The target is a GFA family protein from Sphingomonadales, possibly a single domain of it: MTIARHAHCRCGQLTATCFGAPVRVSACHCRACQRRTGGPFSAQARFPIDKVTIAGAFRVWERVAESGRHAWYRWCGECGGTIAYTNEGLDGLIAIPIGAFADDANDVELHP

The starting binder is a nanobody (VHH): QVQLVESGGGSVQAGGSLRLSCAASGTISDFWVVGWFRQAPGKEREGVAALFIKDRLKYYADSVKGRFTVSLDNAKNTVYLQMNSLKPEDTALYYCAAAKGSIKEVDGEEEYDYWGQGTQVTVSA

Co-folded model of the target and the binder:
Amino acid sequence: MTIARHAHCRCGQLTATCFGAPVRVSACHCRACQRRTGGPFSAQARFPIDKVTIAGAFRVWERVAESGRHAWYRWCGECGGTIAYTNEGLDGLIAIPIGAFADDANDVELHP
Amino acid sequence: QVQLVESGGGSVQAGGSLRLSCAASGTISDFWVVGWFRQAPGKEREGVAALFIKDRLKYYADSVKGRFTVSLDNAKNTVYLQMNSLKPEDTALYYCAAAKGSIKEVDGEEEYDYWGQGTQVTVSA
């Protein structure tokens, strides 16, 4: 059976359901990711976008990286939690912050 | 002037399926996002689903997740809304909407600049 992983924002209204294994798990220590997350690095799992379903209302924030490439963050307007983001140049992939999986039974496999 | 035209509405029994189409007179891939909204009698219009064209991210309202699927056919210049397992609560006038610029709220109807005329979906118990 294919494992479904469930991510949600802090208040729970914005969710991502991810089927299958991520293609990449990474950490980014750049200053922008530190400011965005409030931690010393961001940690995210990337899935094929066709394996991810987003539900609930979200706001979009567009960021331009040092490379000039765009990123689009989807986040909960009620509680501030980021549910997902996509990046120019990583077509077909969607990043889910690992912390959004905190309640999921399978989240320990994603920790760096 | 870009125009959006919905089609595919109609009457169906609960549990049935319908596919709505949103055809654009211009190039649909020029839009940043194409969304579906609906308005039931006596209720405010609400967001149902959306497709972000560039990154292909798909959004669904909680009330329709798992039942509705949004998709794009570039060759036909058309966005579809596949509606399965329909319920009487899905009865509404369905609108296609689009924006050429970045939006900040996926279900914020005021951010969508282009709107179709609507197509009626009626689901009998």

Numbering is sequential along each chain, with no antibody scheme applied. The site centres on the target's Ile49 to Glu62, a stretch of strand and loop, together with the strand residues Trp72, Arg74, Thr86 and Ile94. The binder meets it mainly through CDR2, CDR3 and nearby framework.

All structures and outcomes here come from computational prediction of the interface, not from measurement. Each candidate is built on the incumbent, the best design so far, and compared with it. Replaced residues are always the binder's, and the partners they contact are the target's.

The first candidate is W32G+K104M. Trp32 in CDR1 rests against the target's Val60 and Trp72, and Lys104 in CDR3 shares a backbone hydrogen bond with Val60. This variant is predicted to bind far worse, and no reliable pose emerges. Glycine gives up a large aromatic surface and methionine a positive charge; either could be responsible. The starting design remains the incumbent.

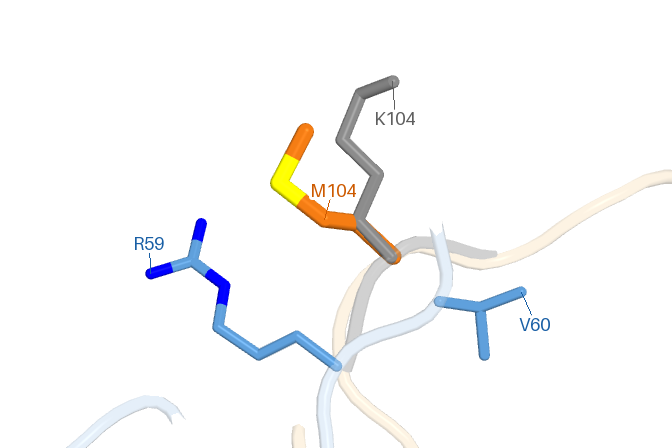
K104M near the target's Arg59 and Val60, with the old side chain gray, the new one orange and target residues blue. In every panel, a dashed line is a polar contact in that particular model; some don't hold up in repeat predictions, and the text doesn't count them.

Next is I103V+E105Y, both in CDR3. Ile103 only grazes the target's Val60, while Glu105 lies against Arg59 and forms a salt bridge with it. Predicted affinity falls sharply, again without a trustworthy pose. A bulky ring at 105 may fit poorly, though the shorter side chain at 103 could also matter. Neither is kept.

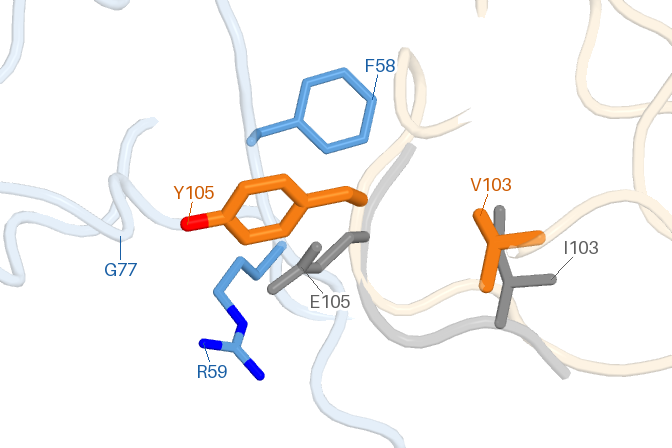
I103V+E105Y with the target's Phe58, Arg59 and Gly77.

K58R+E105Q changes Lys58 in CDR2, which brushes the target's Ile54, along with the salt-bridging Glu105. With these replacements, binding is likely to be better. Arg58 hydrogen-bonds to the backbone of the target's Asp50 and Val52, Gln105 hydrogen-bonds to Arg59, and the binder's Arg56 gains a salt bridge to Asp50. Arginine's branched tip can reach several carbonyls at once, which plausibly helps. This pair becomes the incumbent.

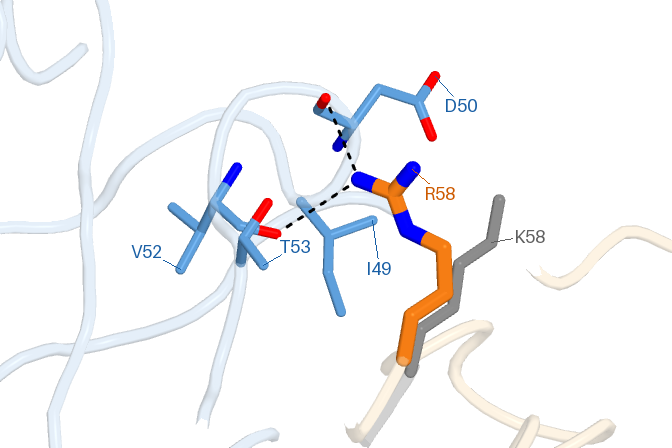
K58R beside the target's Ile49, Asp50, Val52 and Thr53.

In D55E+S102T, CDR2's Asp55 starts with a salt bridge to the target's Arg74 and both packs against and hydrogen-bonds to Thr86. Ser102 in CDR3 hardly reaches Glu62. The variant is expected to bind better. Glu55 keeps the same partners, while Thr102 packs against and hydrogen-bonds to Glu62. The binder's Leu57 and Tyr59 gain contacts as its Phe52 and Lys54 lose some. The longer acid may let CDR2 settle differently, and threonine's methyl may steady its hydroxyl. Both are carried forward.

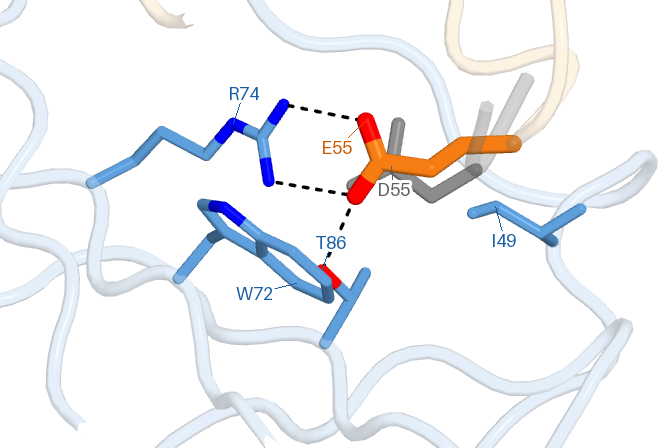
D55E among the target's Ile49, Trp72, Arg74 and Thr86.

E55D+Y59F shortens the acid facing the target's Arg74 and Thr86. It also alters CDR2's Tyr59, which covers Ile54, Gly56 and Phe58 and hydrogen-bonds to the Gly56 backbone. Modelled affinity falls. Asp55 retains its partners, but Phe59 loses the hydrogen bond and the Ile54 contact. Poorer packing or the acid's shorter reach could explain this, and the incumbent stands.

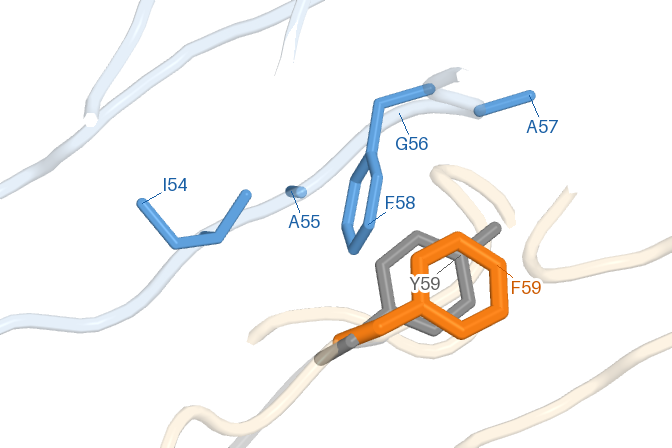
Y59F against the target's Ile54 through Phe58.

R58W+V106M replaces Arg58, bonded to the target backbone at Asp50, Val52 and Ile54, and CDR3's Val106, which has packing and a backbone bond with Phe58. Binding is likely to be much poorer. Trp58 makes no lasting contact, and Met106 keeps only the packing. Losing hydrogen bonds in both loops is a probable cause. The pair is dropped.

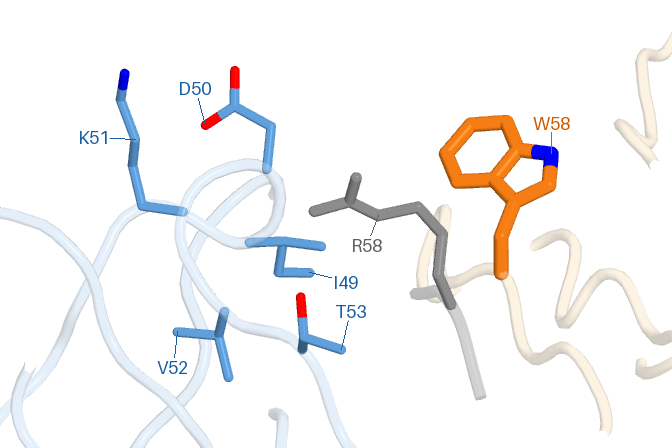
R58W alongside the target's Ile49 through Thr53.

Q105E restores the original acid where, in the incumbent's model, Gln105 only skims the target's Ala57, Phe58 and Arg59. This variant is predicted to bind worse, even though the salt bridge to Arg59 returns. A charge pair at a protein surface may not repay the cost of shedding water. Gln105 stays.

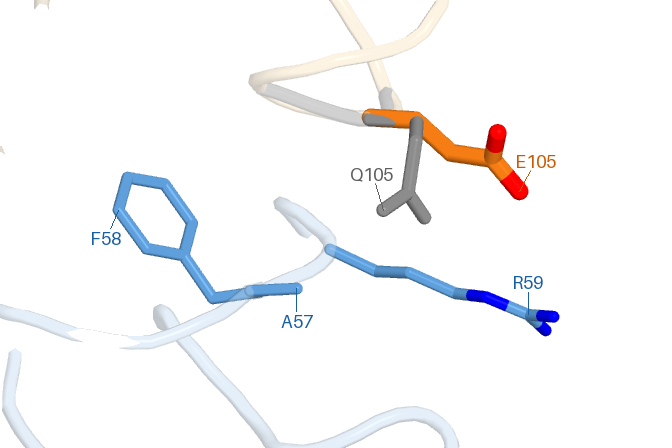
Q105E with the target's Ala57, Phe58 and Arg59.

K104H+Q105N changes that lightly touching glutamine and Lys104, whose backbone bonds to the target's Val60. Computed affinity drops steeply. His104 preserves the backbone bond and Asn105 packs against Arg59, so their contacts do little to explain the loss. The incumbent is unchanged.

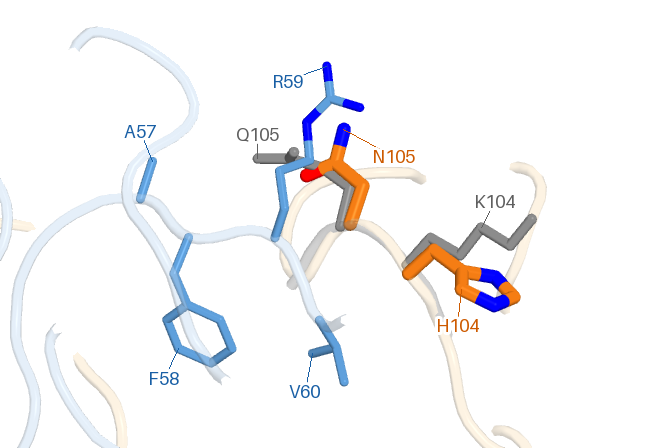
K104H+Q105N near the target's Ala57 through Val60.

D30S alters a CDR1 residue with no stable target contact. Binding is likely to be comparable. Ser30 is equally uninvolved, presumably because the position lies outside the interface. Asp30 is retained.

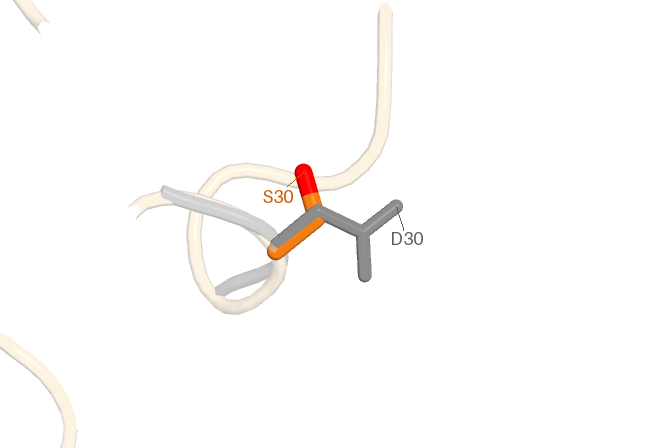
D30S, with no target residue near enough to draw.

R58K+K104T replaces Arg58, with its bonds to the target's Asp50, Val52 and Ile54, and Lys104, paired with Val60. The variant is expected to bind much worse. Both backbone-to-backbone bonds survive, but Lys58 misses Asp50 and Val52. Positive charge alone seems no substitute for arginine's shape, although Thr104 may share the blame. Neither is adopted.

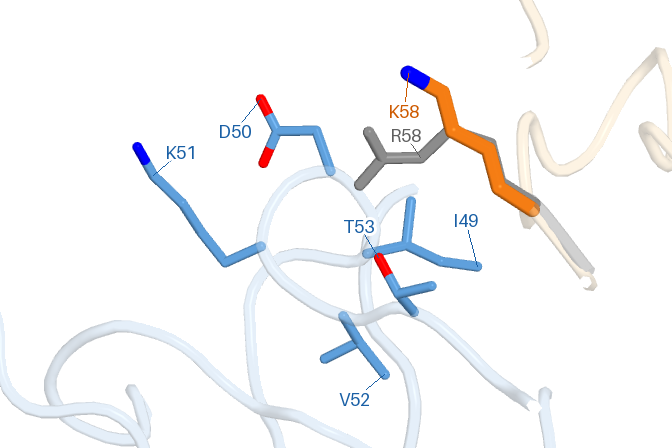
R58K beside the target's Ile49 through Thr53.

D107Y changes a CDR3 residue in marginal contact with the target's Ala57. Predicted affinity falls. Tyr107 finds no steady partner, and the binder's Arg58 loses its bonds to Val52 and Ile54. The effect may be indirect, through a shift in how the binder sits. Asp107 stays.

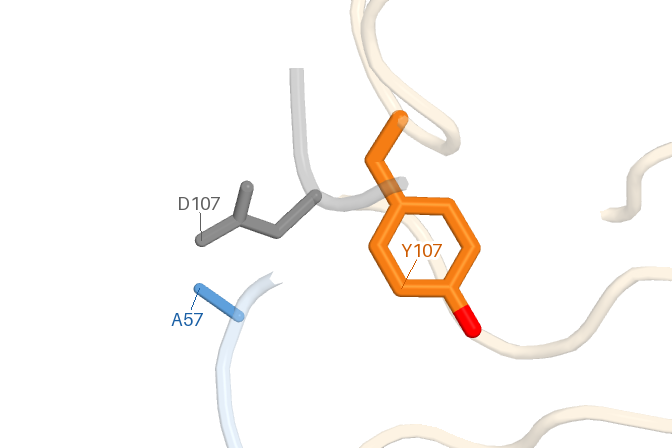
D107Y near the target's Ala57.

Y59V removes the ring that covers the target's Ile54, Gly56 and Phe58, along with its hydrogen bond to Gly56. Binding is likely to be better. Val59 touches just Ile54 and Phe58, so the gain does not come from added contacts. A compact, beta-branched side chain may fit these hydrophobic partners more snugly. Unlike the earlier phenylalanine, it keeps hold of Ile54. This candidate becomes the incumbent.

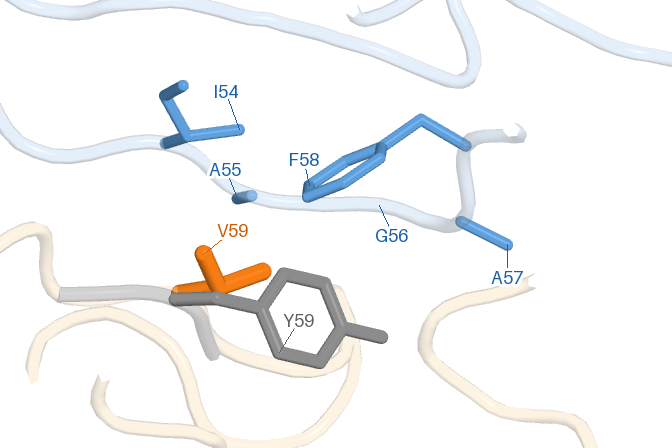
Y59V against the target's Ile54 through Phe58.

F52E+L57Y changes two CDR2 residues. Phe52 leans on the target's Phe58, and Leu57 nestles among Ile49, Ile54, Arg74 and Ile94. The variant is predicted to bind far worse, with no dependable pose. A charge beside this largely nonpolar patch, or a ring too large for it, could disrupt docking. Both are discarded.

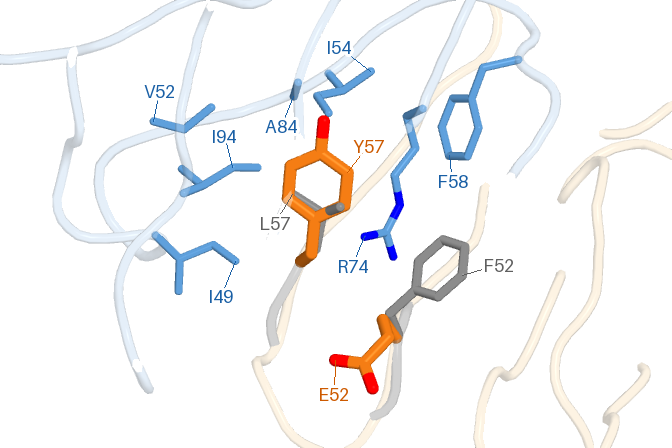
F52E+L57Y overlaid on the incumbent's pose, with the target's Ile49, Ile54, Phe58, Arg74 and Ile94 among the residues drawn.

In V106F+D107L, Val106 starts against the target's Ala57 and Phe58, with a backbone bond to the latter, while Asp107 grazes Ala57. Modelled affinity falls a long way. Phe106 keeps both Phe58 contacts, and Leu107 takes over the packing on Ala57. With so little lost the cause is unclear, though the extra bulk may strain CDR3. The incumbent holds.

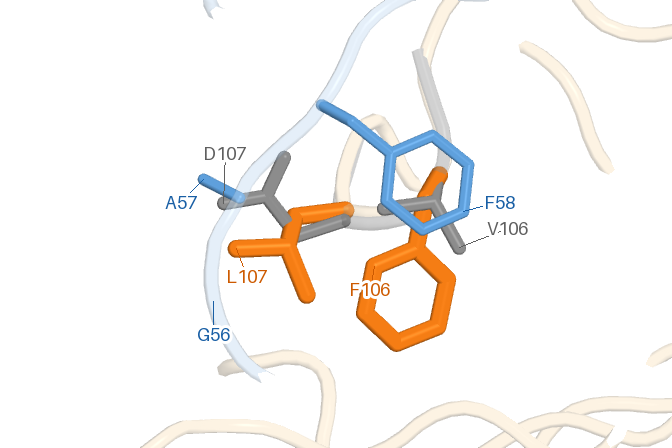
V106F+D107L by the target's Gly56, Ala57 and Phe58.

K104N+V106L replaces the CDR3 residues whose backbones pair with the target's Val60 and Phe58. Binding is likely to be far poorer. Asn104 keeps its bond, but Leu106 loses both its backbone bond and the Ala57 contact, and several CDR2 contacts also go. Valine favors an extended backbone, which leucine may hold less well, though Asn104 could contribute too. The pair is set aside.

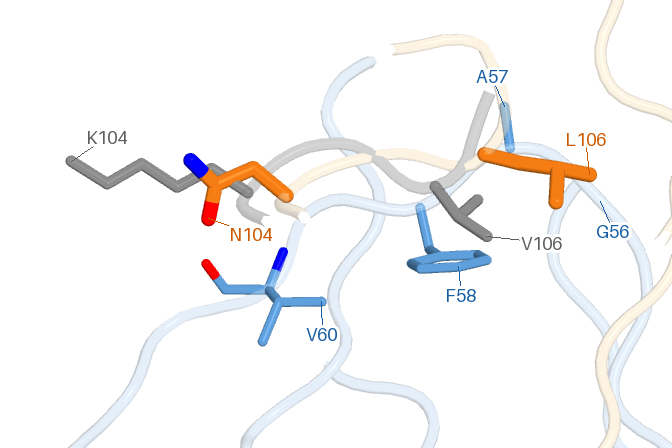
K104N+V106L with the target's Gly56, Ala57, Phe58 and Val60.

F52D+E55T replaces Phe52, resting on the target's Phe58, and Glu55, which engages Arg74 and Thr86. This variant is expected to bind worse. Asp52 takes over the Arg74 salt bridge, Thr55 touches only Ile49, and the binder's Thr102 loses its hydrogen bond to Glu62. The relocated salt bridge apparently cannot make up for the lost aromatic packing and polar contacts. Neither replacement is kept.

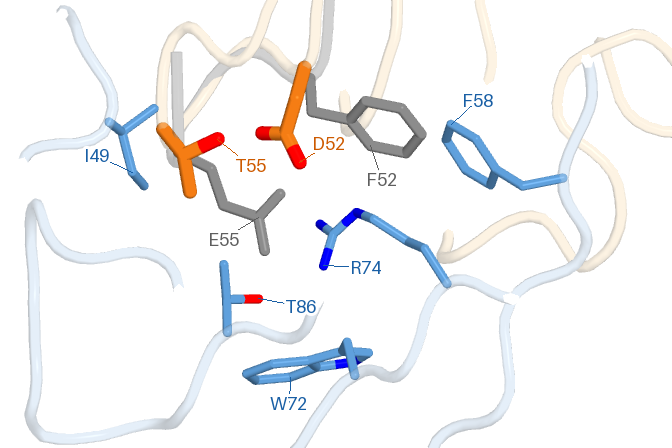
F52D+E55T among the target's Ile49, Phe58, Trp72, Arg74 and Thr86.

The best design overall carries D55E+K58R+Y59V+S102T+E105Q. It has a confidently modelled interface and is predicted to bind far better than the starting nanobody.

Its sequence is: QVQLVESGGGSVQAGGSLRLSCAASGTISDFWVVGWFRQAPGKEREGVAALFIKERLRVYADSVKGRFTVSLDNAKNTVYLQMNSLKPEDTALYYCAAAKGTIKQVDGEEEYDYWGQGTQVTVSA

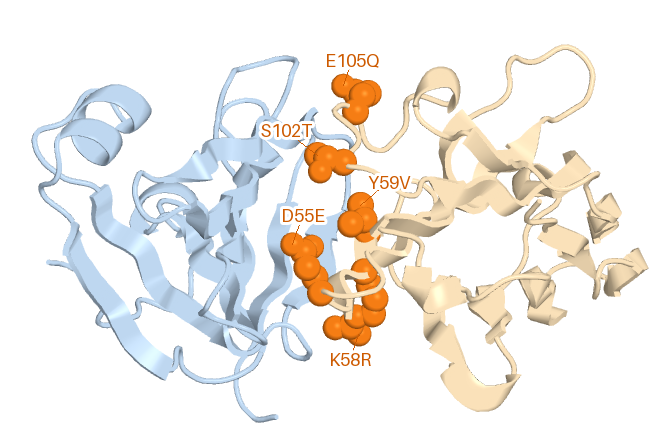
The final complex, with the target pale blue, the binder pale orange and the side chains that differ from the start as orange spheres.

The predictions favor a binder that hydrogen-bonds along the target's exposed backbone. Binder Arg58 and framework Tyr60 do this between the target's Asp50 and Gly56, and Lys104 and Val106 continue at Val60 and Phe58. The target's hydrophobic patch of Ile49, Ile54, Phe58 and Ile94 suits compact aliphatic residues at binder positions 57 and 59, with Phe52 alongside and Trp32 on the target's Trp72. Among polar contacts, the models favor glutamate at 55 for the target's Arg74 and Thr86, threonine at 102 for Glu62, and neutral glutamine over glutamate at 105 for Arg59.

They disfavor rings at binder positions 57, 58 and 107, acids at 52, anything larger than valine at 106, and giving up Arg58 or Lys104. Most of that evidence comes from paired replacements, so the single-position lessons are firmest for Val59, Gln105 and avoiding tyrosine at 107.